Substitutions in a nanobody modeled against a DUF3368 protein

Target, a DUF3368 domain-containing protein from Bacteroidota (possibly one domain of it): MIDRIIVADTSVLIALSNIDQLEILKHVYQFIYVTKEVSEEFGEDLPSWIKIEEVKDNKKIELLQLELDRGEASSIVLAIEQENSQLIIDERKGRGIARRMGIKIIGLLGVIIMAKEKGIIQNVRPILKKLEEVGFRISVNLKRKILQRTGEI

Starting nanobody (VHH): QVQLVESGGGLVQAGGSLRLSCAASGRTDSIRTMGWFRQAPGKEREFVAAIVLDDGGTYYADSVKGRFTISRDNAKNTVYLQMNSLKPEDTAVYYCAARFRSSFGLFDPRLYKYWGQGTQVTVSS

The site comprises helical target residues within T10–N18, E41–F42, Q65–E72 and R92–K93, plus V134, and loop residues including D9, E44, L68, D69, E91 and G135–R137. Numbering is sequential along each chain and follows no antibody scheme. Residues belong to the nanobody unless assigned to the target.

All structures and binding outcomes are computed, not measured. Each mutant is built from and compared with the parent sequence, the best design so far.

1. R101->Y replaces a charged CDR3 residue with an aromatic one. The starting nanobody has no reliable pose, so R101 has no known partners. The predicted consequence is essentially preserved binding. The mutant also lacks a defined pose, and the parent sequence stands.

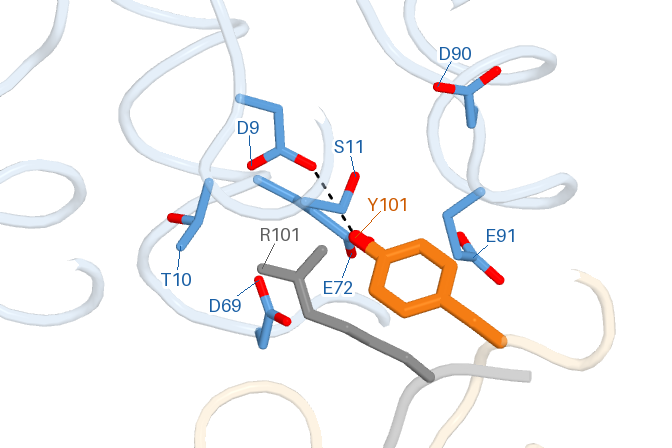
R101->Y near target D9, D69, E72 and E91, with the old side chain gray, the new one orange and target residues blue. Dashes in these pictures mark polar contacts in a single prediction; the discussion ignores those that don't recur across predictions.

2. F100->R alters the preceding CDR3 residue, likewise without assigned contacts. Relative to the parent sequence, it raises predicted affinity. A pose emerges in which R100 hydrogen-bonds to the backbone of target Q65 and L66 and lies against target E67 and L68. Arginine probably helps by donating hydrogen bonds at this helix end. The substitution is kept.

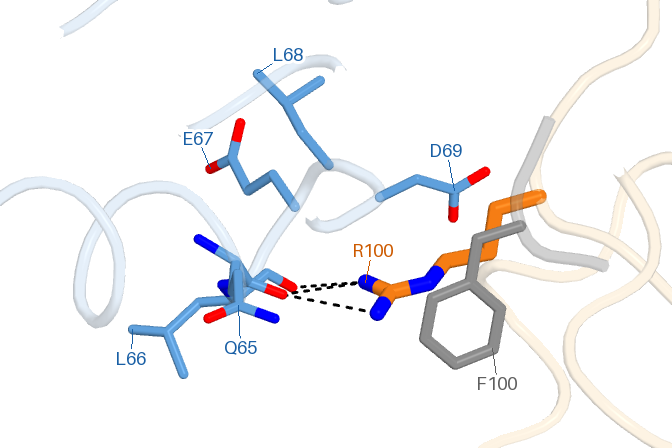
F100->R beside target Q65–D69.

3. F104->T/L106->Q/R110->Y changes three CDR3 residues. F104 rests against target S11, A15, D90 and F136. L106 touches target R137 and shares a backbone hydrogen bond with target G135. R110 contacts target I14, hydrogen-bonds to the target F42 backbone and pairs with target E44. With all three in place, predicted binding falls sharply. The pose is lost, plausibly through removal of the ring or the salt bridge, though neither is tested alone. The mutant is discarded.

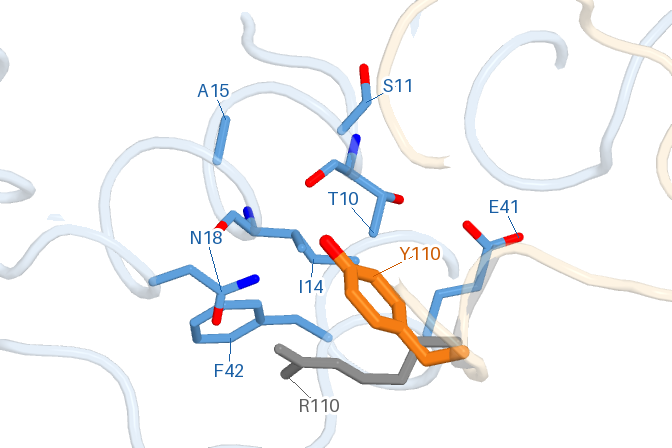
R110->Y, overlaid on the earlier pose, near target I14, E41 and F42.

4. F107->Y adds a hydroxyl to a CDR3 ring lying against target E133, V134 and G135. When it is modeled, the complex is destabilized. Tyrosine retains those neighbors, while R100 gains contact with target D69 and R101 pairs with target E41. L106 loses its backbone bond to target G135, which may reflect an unfavorable loop shift. F107 stays.

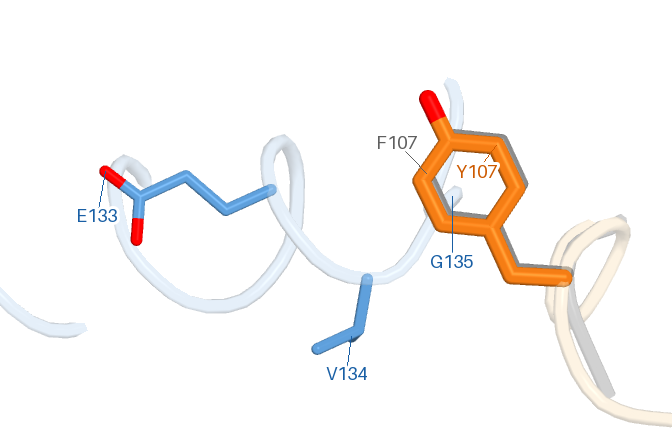
F107->Y beside target E133, V134 and G135.

5. V52->A/F107->Y/D108->S combines that tyrosine with two smaller side chains. V52, in CDR2, touches target R137; D108, in CDR3, touches target I14 and hydrogen-bonds to target N18. The predicted consequence is greatly weakened binding. No reliable pose remains. Since F107->Y alone retains one, the other substitutions probably contribute. None is kept.

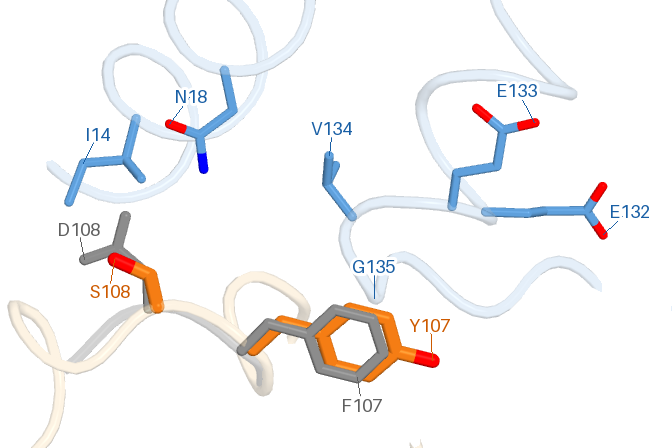
F107->Y/D108->S near target I14, N18 and E132–G135.

6. D108->S now alters only the residue facing target I14 and N18. Against the parent sequence, it lowers predicted affinity severely. The pose again disappears, so this substitution could alone account for mutant 5. Serine likely lacks the reach or charge to hold the target N18 amide. D108 stays.

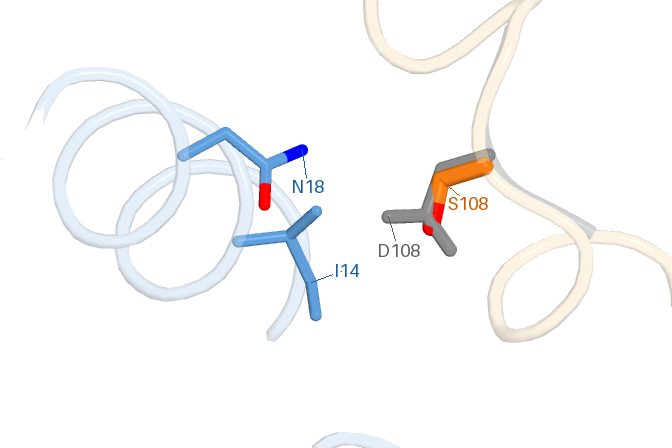
D108->S beside target I14 and N18.

7. G57->E adds an acidic side chain at a CDR2 position with no persistent target contact. With it in place, predicted binding rises. E57 forms a salt bridge with target R137, apparently putting an unused position to work. This mutant becomes the parent sequence.

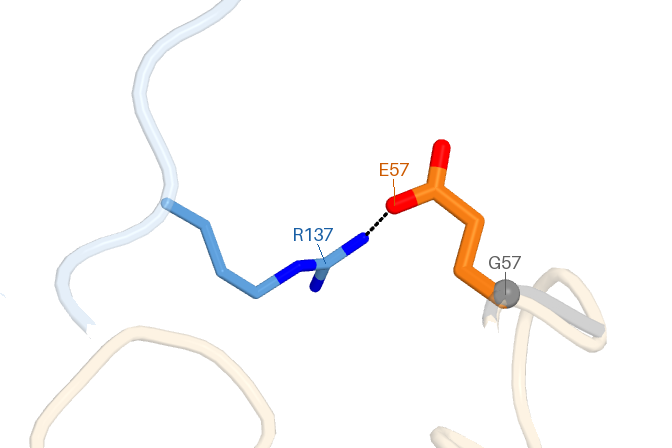
G57->E beside target R137.

8. L106->R puts a positive charge on the CDR3 residue adjoining target R137. When it is modeled, the complex is strongly destabilized. No pose can be assigned. Repulsion between the two arginines is a likely cause, and the substitution is dropped.

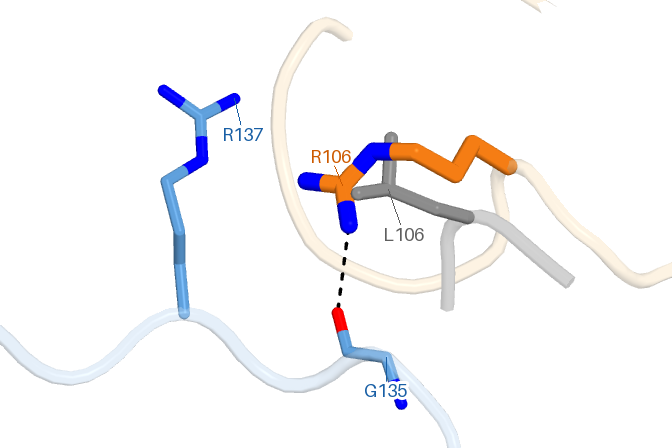
L106->R near target G135 and R137.

9. R100->F restores the starting residue. R100 currently hydrogen-bonds to the backbone of target Q65, L66 and L68 and touches target E67 and L68. The predicted consequence is weakened binding. Phenylalanine retains only the contact with target L68, supporting the view that arginine's hydrogen bonds matter. R100 stays.

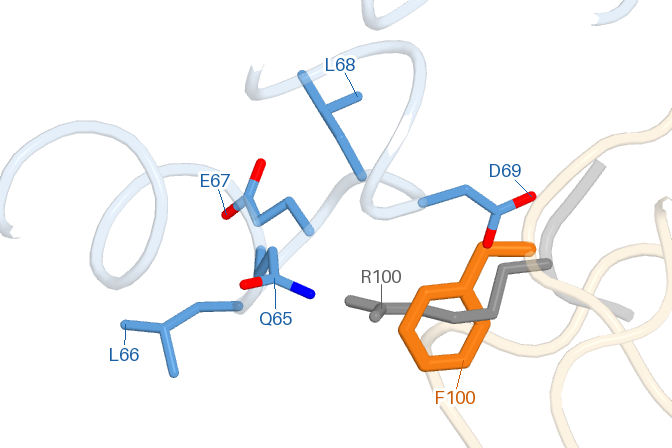
R100->F beside target Q65–D69.

10. F104->Y adds a hydroxyl to the ring nestled among target S11, V12, A15, D90 and F136. Compared with the parent sequence, it raises predicted affinity. Tyrosine keeps these neighbors except target V12 and shows no new hydrogen bond, so the contacts leave the gain unexplained. Y104 is carried forward.

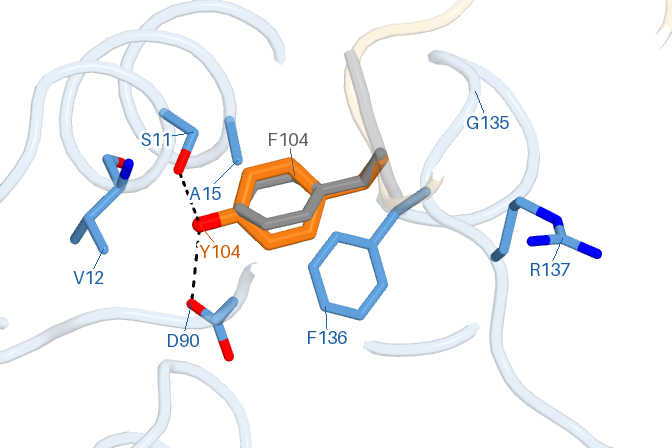
F104->Y among target S11, V12, A15, D90 and F136.

11. Y104->R/L111->I/K113->R changes that ring and two more CDR3 residues: L111, which lies against target T10, S11 and I14, and K113, which pairs with target E41. With these in place, predicted binding falls steeply. The pose is lost. Exchanging the ring for a charge is the most drastic step and a plausible cause, but is not isolated. All three are dropped.

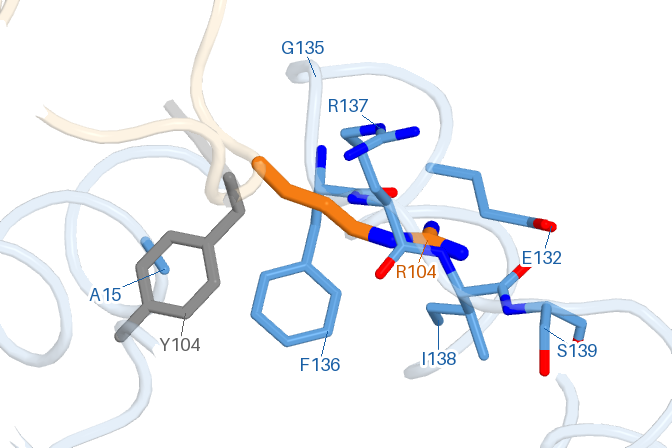
Y104->R, overlaid on the earlier pose, near target A15 and G135–S139.

12. L106->Q/D108->E makes one CDR3 residue polar and lengthens another. L106 engages target G135 and R137, and D108 engages target I14 and N18. When the pair is modeled, the complex is stabilized. Q106 only grazes target G135, while E108 preserves both aspartate contacts. T58 replaces Y59 in hydrogen-bonding to target R137, R100 trades target E67 for D69, and R101 switches a salt bridge from target E72 to E41. The gain may come from this reseating, but neither substitution can be credited alone. Both are kept.

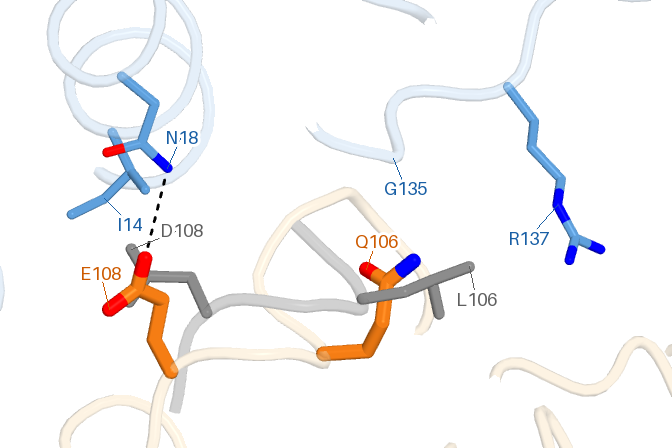
L106->Q/D108->E near target I14, N18, G135 and R137.

13. Y59->W/R101->N enlarges a CDR2 ring touching target R137 and neutralizes an arginine that forms salt bridges with target D9, E41 and D69. The predicted consequence is much weaker binding. W59 still meets target R137, but N101 merely brushes target E91 and R92. Among other shifts, D55 pairs with target R137 and R100 loses its bond to target Q65. Losing the R101 salt bridges probably dominates, although tryptophan may contribute. The parent sequence stands.

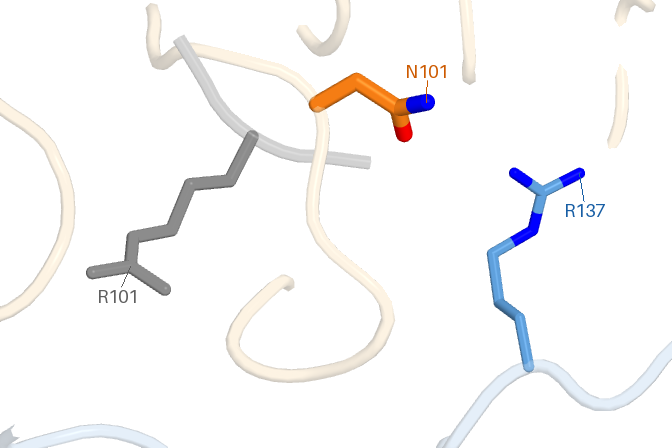
R101->N, with the old nanobody overlaid on the new pose and target R137 drawn.

14. E57->D shortens the acid paired with target R137. It keeps predicted affinity near that of the parent sequence. D57 has only marginal contact with target R137, suggesting that nearby negative charge suffices without a close salt bridge. E57 is retained.

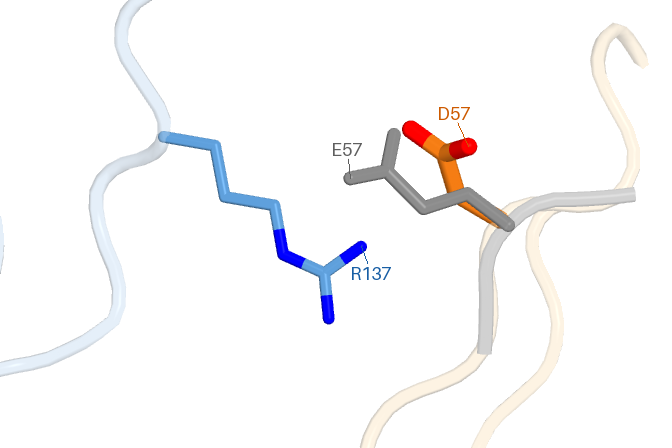
E57->D beside target R137.

15. D54->E/F107->K/K113->S spans CDR2 and CDR3. D54 has no lasting contact, F107 touches target G135, and K113 now just skims target D69. With the three in place, predicted binding rises. E54 pairs with target R92, S113 hydrogen-bonds to target D69, and K107 makes no steady contact. In CDR1, S30 engages target L66 and E67, and R32 exchanges a like-charge approach to target K93 for a salt bridge with target E67. These gains appear to outweigh lost contacts between R100 and the target L68 backbone and between L111 and target E41. All three substitutions are kept, their individual shares unresolved.

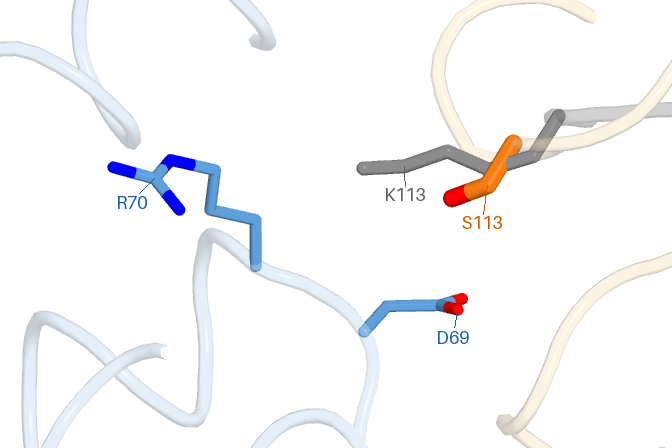
K113->S near target D69 and R70.

16. E54->N replaces the acid paired with target R92 by a shorter, neutral amide. When it is modeled, the complex is markedly destabilized. N54 has no sustained target contact. Since aspartate also made no steady contact here, the salt bridge probably needs both charge and length. E54 stays.

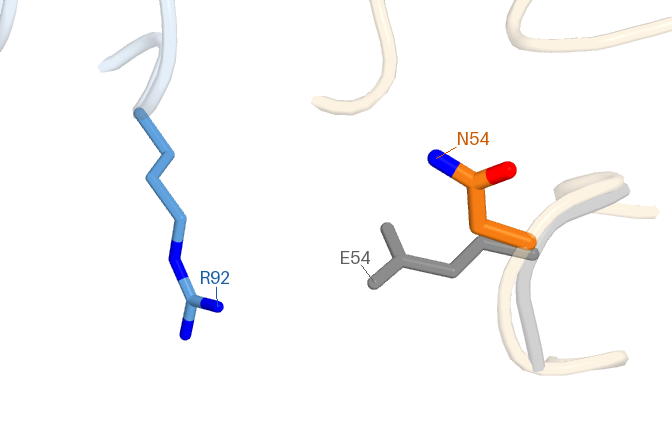
E54->N beside target R92.

The best design is mutant 15, carrying D54->E/G57->E/F100->R/F104->Y/L106->Q/F107->K/D108->E/K113->S. It has a confidently modeled interface and far better predicted binding than the start.

Final nanobody: QVQLVESGGGLVQAGGSLRLSCAASGRTDSIRTMGWFRQAPGKEREFVAAIVLEDGETYYADSVKGRFTISRDNAKNTVYLQMNSLKPEDTAVYYCAARRRSSYGQKEPRLYSYWGQGTQVTVSS

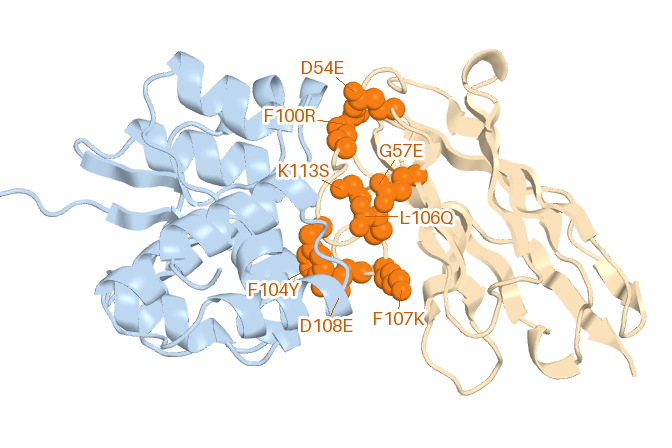
The final complex, target pale blue and nanobody pale orange, with side chains that differ from the start as orange spheres.

The predictions favor acids in CDR2 facing the target's arginines: glutamate at 54 for target R92, and glutamate or aspartate at 57 for target R137. In CDR3 they favor arginine at 100 along target E67–D69, arginine at 101 among target D9, E41 and D69, and an acid at 108 for target N18. Position 104 favors an aromatic ring, preferably tyrosine, which in the final model lies against target I14, A15 and V134–F136 and hydrogen-bonds to target N18.

Other modeled contacts are not tested individually. R110 and L111 cover target I14, with R110 also pairing with target E44. S102 and S103 hydrogen-bond to target E91, S113 to target D69, and R32 pairs with target E67.

The predictions argue against arginine at 106, serine at 108, asparagine at 54, phenylalanine at 100 and, at 107, tyrosine in place of phenylalanine. On evidence from combined substitutions only, they also discourage removing the ring at 104 or the charges at 101 and 110.